Target, heme oxygenase from Flavobacteriales: MMLSDYLKEKTAAYHSEIEEKLESNKLFNSTFTDKNYYKMLQVNHIFLKSYEDSIKQFLNEKDLENLALTKLDKLVLIERDLQELGLEEIKTQKQFELHNRAEAIGALYVIEGSMLGGNVIAKTLKKYPFLENKSFNYFGHYGENLGHIWKTFIAYINQEFTTEEEKQLVFEGTRKAYEDLIAFA

Starting binder: QPMSSAALRAIAEIIARLARALWYWFFDWLSSDDDDDDEEVRRMQKLFDKIIEDLIELAEEALEEAERQQ

Structure prediction before any mutation:
């Protein structure tokens, strides 16, 4: 079983729980509100604040070169969106750190997976009068490159983590990142 | 004879469920370990983005009409 199949299977319940807490299904019939969007931004902001720098510290140069398109600098983008909307930061007490490269890749899987709805989010919400002139620097920034970036990421991690022990270590990072994301929601 | 508010809401729900299902299908397709070239992936991305956007817009239009019928 490839790492990506393993992660998808092991995280299905976590993914359902975060979708329920953020009410993401409302995007598909345009009943997703400004309050829903603000919460989604604030939750993702705290999550990036908690994980992005730690991920960069554990990735090696091969990882950074092969995953350069993931930018690992999304915190700046989401902070621009919060500032444009006049939203306050949610405070958090960060108590947990990543311990190795495998866990860092596992957390990055959660970040990159959360971007897959970004085009839908950006295009759907631009129709709302209160959001029509906003930039959507975070969720829409991959644009037409979204599929290519995701496919490149999946191919790379499947190549790099092939043993059961390696896949389990990556899942530990993914599990912790999902648990924190759900706790912040 | 105009369509009832209840029927329009049901149509909107069906369309929204289709849009969500197509989004997940595309996501599964992207997560496959196929050797699709970058141009094919970008073309499919553009196609699915447009299809999903149009379906969401139709669901919204049906809900707006349902409110006018109340």
């Amino acid at each position: 079983m490839m790492l990506s199949d393993y992660l998808k299977e092991k995280t299905a319940a976590y993914h359902s729980e975060i979708e329920e807490k953020l009410e993401s299904n409302k995007l598909f019939n345009s009943t997703f509100t400004d309050k829903n969007y603000y919460k989604m931004l604030q939750v993702n902001h705290i999550f990036l604040k908690s994980y992005e720098d730690s991920i960069k510290q554990f990735l090696n140069e091969k990882d950074l070169e092969n995953l350069a398109l993931t930018k690992l600098d999304k915190l700046v983008l989401i902070e621009r969106d919060l500032q444009e909307l006049g939203l306050e930061e949610i405070k958090t007490q960060k108590q947990f750190e990543l311990h190795n490269r495998a866990e860092a890749i596992g957390a990055l899987y959660v970040i990159e997976g959360s971007m897959l709805g970004g085009n839908v989010i950006a295009k759907t919400l631009k129709k709302y009068p209160f959001l029509e002139n906003k930039s959507f620097n975070y969720f829409g920034h991959y644009g037409e490159n979204l599929g290519h970036i995701w496919k490149t990421f999946i191919a790379y991690i499947n190549q790099e983590f092939t043993t059961e022990e390696e896949k389990q270590l990556v899942f530990e990072g993914t599990r912790k990142a999902y648990e924190d994301l759900i706790a912040f929601a | 004879q105009p369509m009832s508010s209840a029927a329009l809401r049901a149509i909107a729900e069906i369309i929204a469920r289709l849009a969500r299902a197509l989004w997940y299908w595309f996501f599964d397709w992207l997560s496959s370990d196929d050797d699709d070239d970058d141009e094919e992936v970008r073309r499919m991305q553009k196609l699915f983005d447009k299809i999903i956007e149009d379906l969401i817009e139709l669901a919204e239009e049906a809900l707006e009409e349902a409110e006018r019928q109340q």

All structures and outcomes described here are model predictions, and none has been tested by experiment.

## Design 1

The S32->Q/E53->V form of the binder was predicted to grip the target more tightly. On the binder's second helix, E53 had rested against target K123, and valine kept that contact while adding target V120, a natural partner for a small hydrophobic side chain. Loop residue Q32 retained serine's backbone hydrogen bond to target K151, and neighboring D33 picked up target A155 and N158. Valine is a plausible source of the gain, but neither substitution was tested alone. This became the working design.

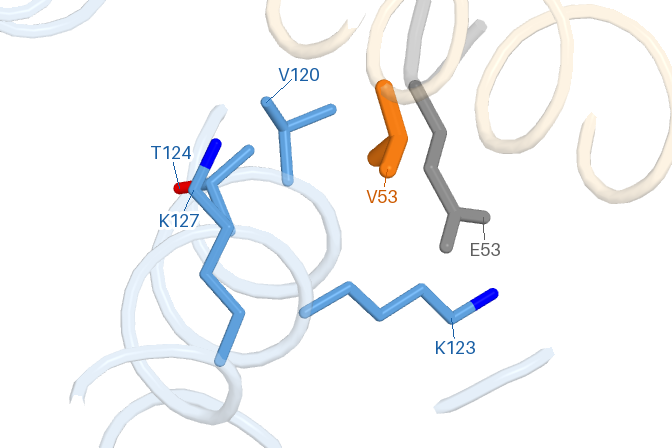
E53->V beside target V120, K123, T124 and K127, with the old side chain gray, the new one orange and target residues blue. Each close-up shows one of several predicted models, with close polar atoms joined by dashes; some don't hold up in repeat predictions, and the text doesn't count them.

## Design 2

Checked in silico, A19->E/Y24->R/I52->V/E60->L looked like a severe downgrade. On the binder's first helix, Y24 had hydrogen-bonded to target E19, whereas arginine found no lasting partner. On the second, L60 still met target S30 but gave up the salt bridge to target K127. The new glutamate at binder position 19 put a charge against the ring of target F28, while V52 stayed on target V120. The lost polar contacts and the awkward charge could all have contributed.

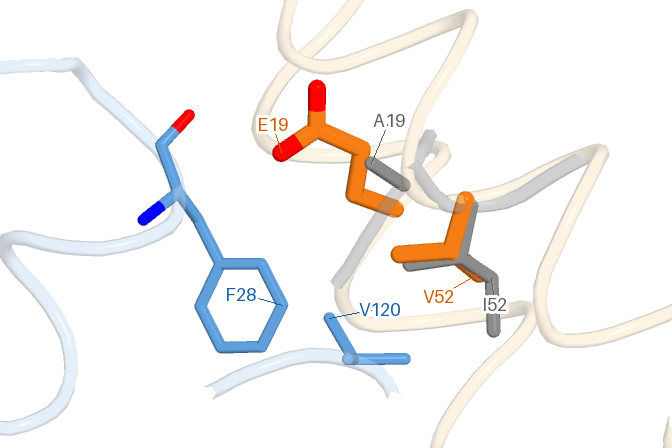
I52->V and A19->E with target F28 and V120.

## Design 3

R20->K: no predicted change in binding. Lysine lay against target F28 from the first helix, as arginine had, and added a hydrogen bond to target N25. Both residues have a long aliphatic stem and a charged tip, which probably made them interchangeable here. The working design kept arginine.

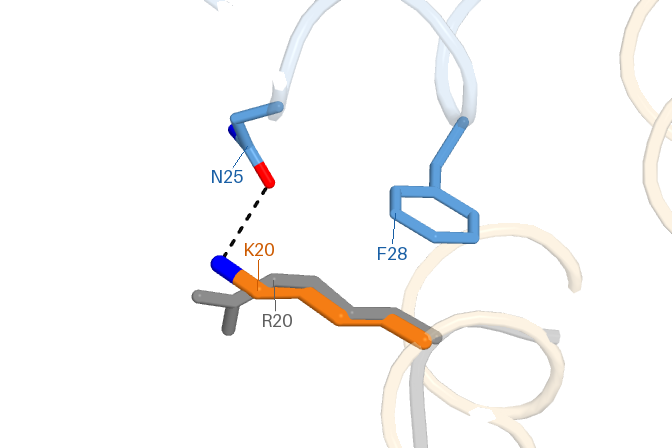
R20->K with target N25 and F28.

## Design 4

Against the working design, I52->V was computed to be equivalent. The shorter side chain still reached target V120, and binder F48 now touched that residue too. Valine was not adopted, but its neutrality suggested that the other substitutions had caused the drop in design 2.

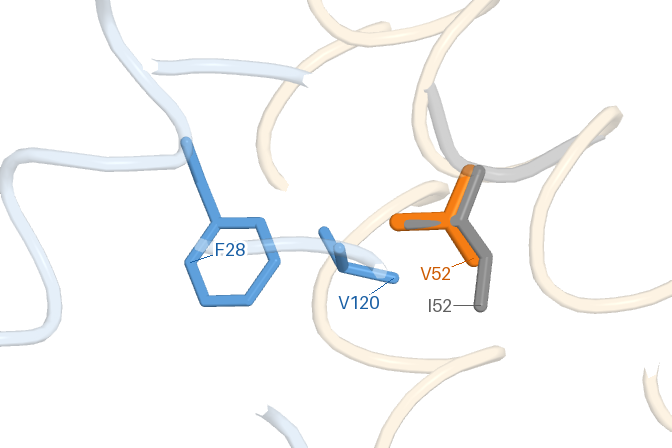
I52->V with target F28 and V120.

## Design 5

The D28->E/S31->F/V41->F/I56->V variant was predicted to hold the target less tightly. Binder E28 preserved the salt bridge to target K8. At the end of the first helix, F31 traded serine's hydrogen bond to target W150 for contact with target S4, K8, Y109 and W150. On the second helix, V56 stayed against target F28 and added T124, but F41 kept only target K151, losing valine's hold on G147 and H148. A ring may have been too bulky for that spot, although the combination left the cause open.

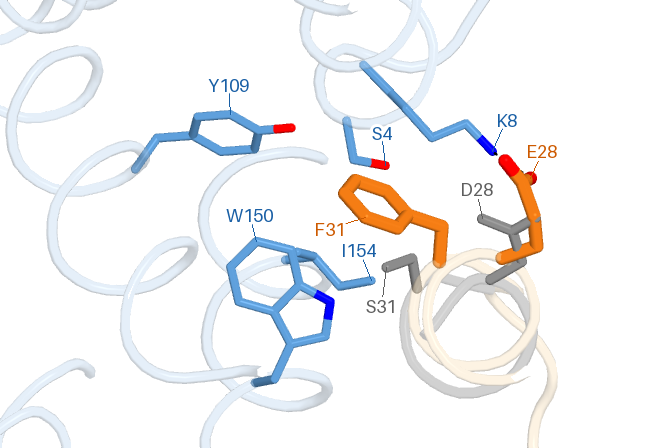
S31->F and D28->E with target S4, K8, Y109, W150 and I154.

## Design 6

In silico, R20->V came out as a downgrade. Valine still touched target F28, but binder A16 lost that ring, and more distant contacts with target H148 and A155 lapsed. A short, branched hydrophobe was apparently a poor replacement for a long polar side chain, and valine also favors helices less.

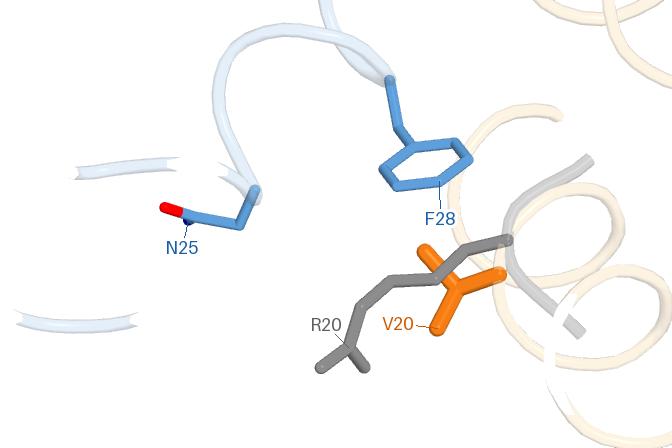
R20->V with target N25 and F28.

## Design 7

D36->E/D49->P: a worse binder, by prediction. In the binder's loop, D36 had formed a salt bridge with target K151, which glutamate only grazed. Binder D49 had hydrogen-bonded to target N119 and paired with target K123. Proline sat against those residues and V120 but could make neither polar interaction, and it probably strained the second helix as well. Either substitution could have done the damage.

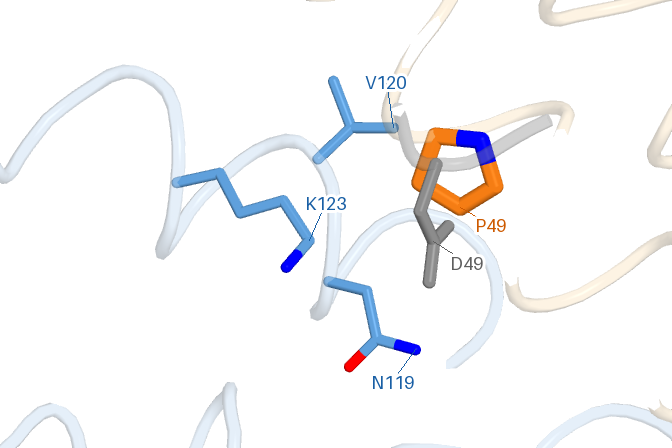
D49->P with target N119, V120 and K123.

## Design 8

Compared with the working design, A19->L/W23->Q was modelled as weaker. The binder's W23 had spread from the first helix across target L27, F28, G117 and V120, and glutamine retained only F28. Binder L19 made fuller contact with that ring than alanine had, while binder V53 lost target V120. Reduced coverage of this nonpolar patch may have mattered, but so may the added bulk at position 19.

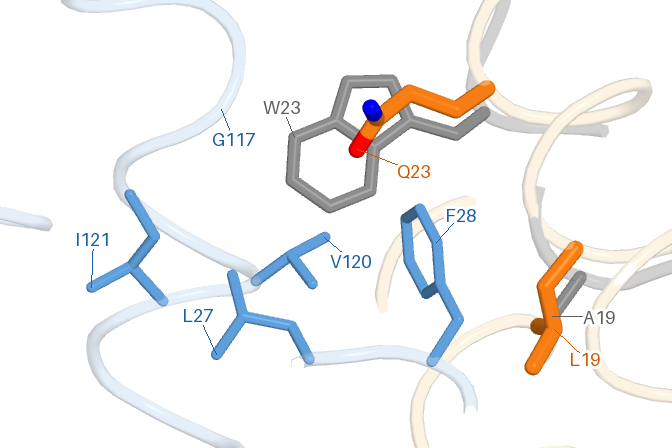
W23->Q and A19->L with target L27, F28, G117, V120 and I121.

## Design 9

With A16->D/R20->L, the binder's predicted grip loosened. Both first-helix positions kept their partners, D16 meeting target F28 and N29, and L20 meeting F28, so the local contacts did not explain the result. A carboxylate beside an aromatic ring may have been costly, or leucine may have shared valine's drawback of lacking a polar tip.

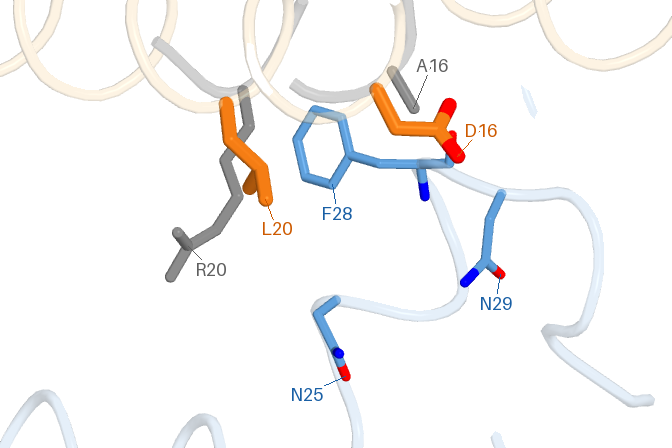
A16->D and R20->L with target N25, F28 and N29.

## Design 10

Modelled on its own, S31->F looked like an upgrade. Serine's hydrogen bond to target W150 gave way to a ring nestled against target K8, Y109 and W150. Aromatic neighbors and a lysine's aliphatic stem suit phenylalanine, and burying that surface presumably outweighed the lost bond. Nearby, binder F27 gained target K8 and binder W29 gained target K151. F31 entered the working design, and its benefit implied that the accompanying substitutions had pulled design 5 down.

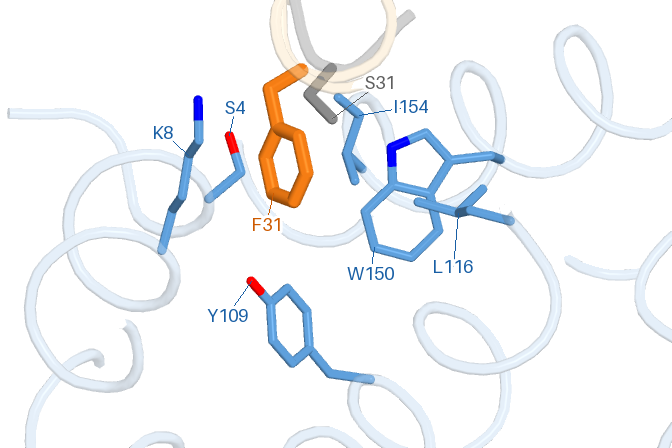
S31->F with target S4, K8, Y109, L116, W150 and I154.

## Design 11

R20->Y: a poorer binder in the prediction. Tyrosine lay against target F28 just as arginine had, and binder L30 even gained contact with target W150, so the contacts offered no clear explanation. Taken with valine and leucine, the result suggested that this position prefers a flexible polar side chain to a hydrophobic or aromatic one.

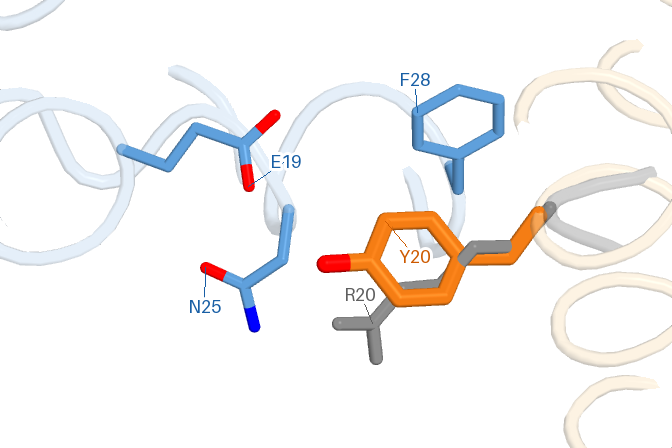
R20->Y with target E19, N25 and F28.

## Design 12

S5->P/I11->L and the working design were predicted to be on a par. Both positions lie early in the binder's first helix, and neither engaged the target consistently before or after substitution. Proline is often tolerated near the start of a helix. The pair was not retained.

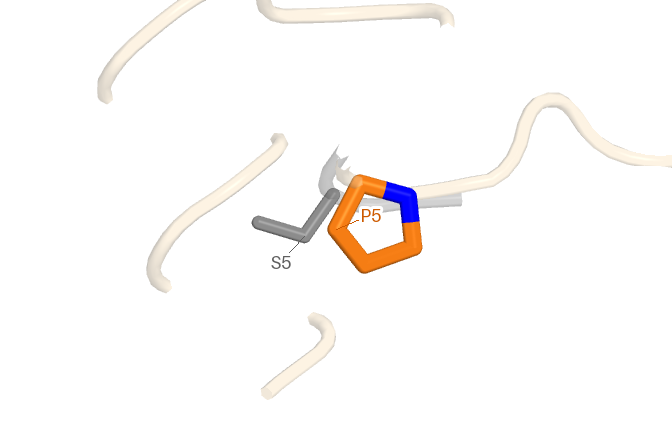
S5->P, with no target residue close enough to be drawn.

## Design 13

The A19->E/R42->H/D49->Y/I56->F form was predicted to grip far less tightly. The binder could no longer be placed reliably on the target, so the new contacts were unknown. Tyrosine removed the carboxylate that had engaged target N119 and K123, while binder positions 19 and 56 brought charge and bulk to where the parent met target F28. Binder R42 had only brushed target E144 and N145. A19->E had also been part of the large loss in design 2, which made it suspect without isolating it.

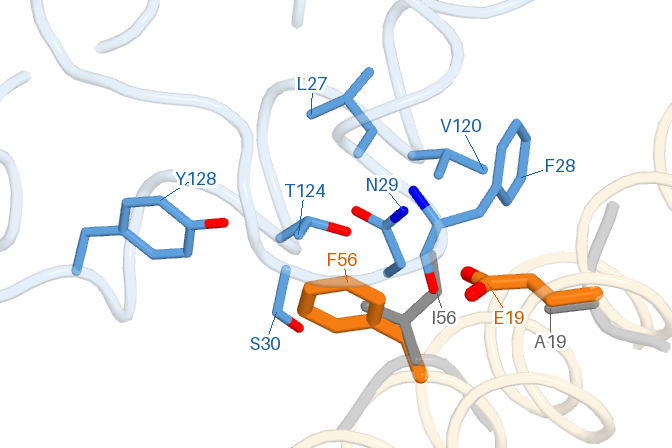
I56->F and A19->E, laid onto the earlier design's pose, with target L27, F28, N29, S30, V120, T124 and Y128.

## Design 14

Checked computationally, F27->R/D38->E/D49->E/E60->A appeared to be an upgrade. On the second helix, E49 kept the hydrogen bond to target N119 and the salt bridge to K123, and its longer stem also reached target V120. Binder E38 still touched target H148 without the hydrogen bond, and A60 largely withdrew from target S30. Binder R42 gained contact with target E144, and binder Q45 hydrogen-bonded to the backbone of target G143.

On the first helix, R27 gave up phenylalanine's contact with target L116 and met target H15, bringing its positive charge close to target K8, which would ordinarily be unfavorable. E49 had the most appealing chemistry, but the gain belonged to the whole set, which became the working design.

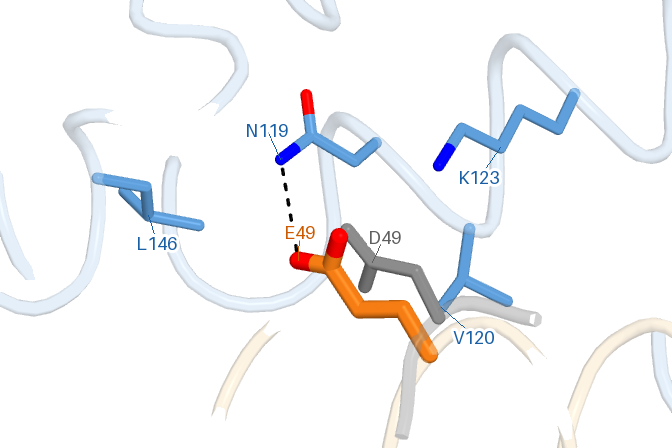
D49->E with target N119, V120, K123 and L146.

## Design 15

R20->E/W23->S/W29->Y/K46->Q: essentially no change in computed binding. Binder E20 stayed against target F28, suggesting that a long polar side chain mattered more there than a positive charge. Binder Y29 preserved tryptophan's interactions with target K151, and Q46 only skimmed target E144. Surprisingly, S23 gave up target L116 and G117 at no net cost. Unless the other substitutions compensated, W23 was less important than design 8 had suggested. The set was not adopted.

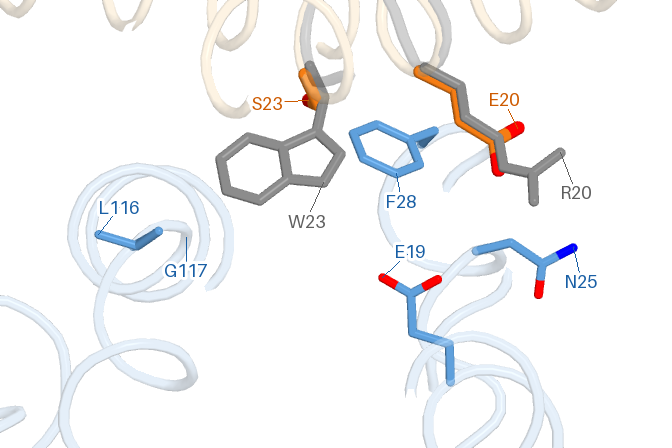
W23->S and R20->E with target E19, N25, F28, L116 and G117.

## Design 16

Set against the working design, V41->I/E57->D was equivalent in the model. On the second helix, isoleucine kept target G147 and K151 and added H148, while the shorter D57 still formed the salt bridge to target K127. Both substitutions conserved the existing chemistry, and neither was carried forward.

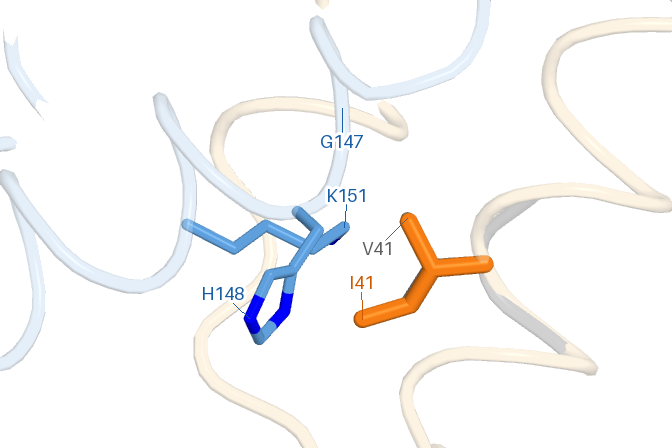
V41->I with target G147, H148 and K151.

## Design 17

The D34->N binder was expected to hold the target about as tightly. Neutralizing this loop residue removed its salt bridge to target K151, while binder L30 gained a backbone hydrogen bond to that lysine. The salt bridge was probably worth little, or was offset by the new bond. Aspartate stayed.

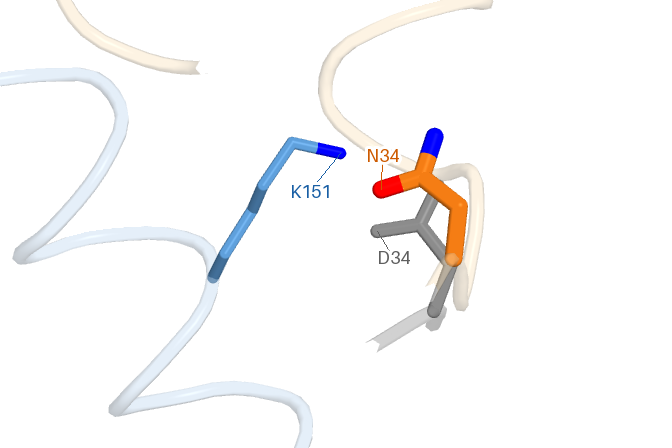
D34->N with target K151.

## What the target wants

The best binder was design 14, carrying F27->R/S31->F/S32->Q/D38->E/D49->E/E53->V/E60->A. It had a confidently modelled interface and was predicted to bind far better than the starting binder.

Final sequence: QPMSSAALRAIAEIIARLARALWYWFRDWLFQDDDDDEEEVRRMQKLFEKIIVDLIELAAEALEEAERQQ

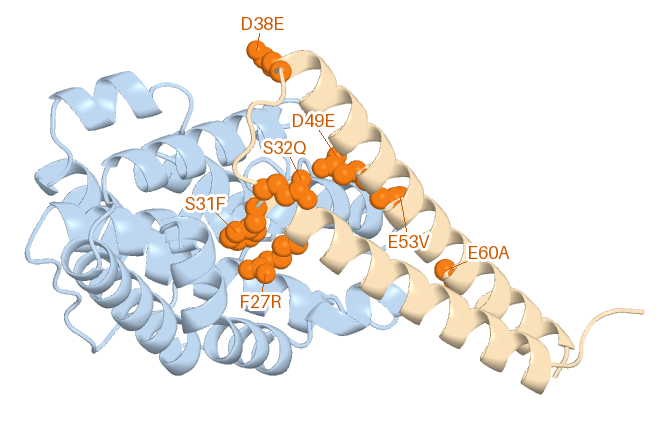
The final complex, with the target pale blue, the binder pale orange and side chains that differ from the start as orange spheres.

The predictions most clearly favored phenylalanine at binder position 31, against target K8, Y109 and W150, the only improvement shown by a single substitution. On the second helix, they favored designs with modest aliphatic residues at 41, beside target G147 and K151, at 52 and 53, over target V120, and at 56, against target F28. The best designs also kept an acid at 49 for target N119 and K123.

Around target F28, the predictions favored alanines at binder positions 16 and 19 and a long, flexible polar residue at 20. Binder W23 covered this patch but may be replaceable. The final interface also retained the hydrogen bond from binder Y24 to target E19, salt bridges from binder D28 and E57 to target K8 and K127, and backbone bonds to target K151, although their individual worth was not established.

The clearest things to avoid were valine and tyrosine at binder position 20. Glutamate or leucine at 19, aspartate at 16, arginine at 24, phenylalanine at 41 or 56, and proline or tyrosine at 49 appeared only in combinations predicted to bind worse, so each deserves caution, though none was shown to be harmful alone.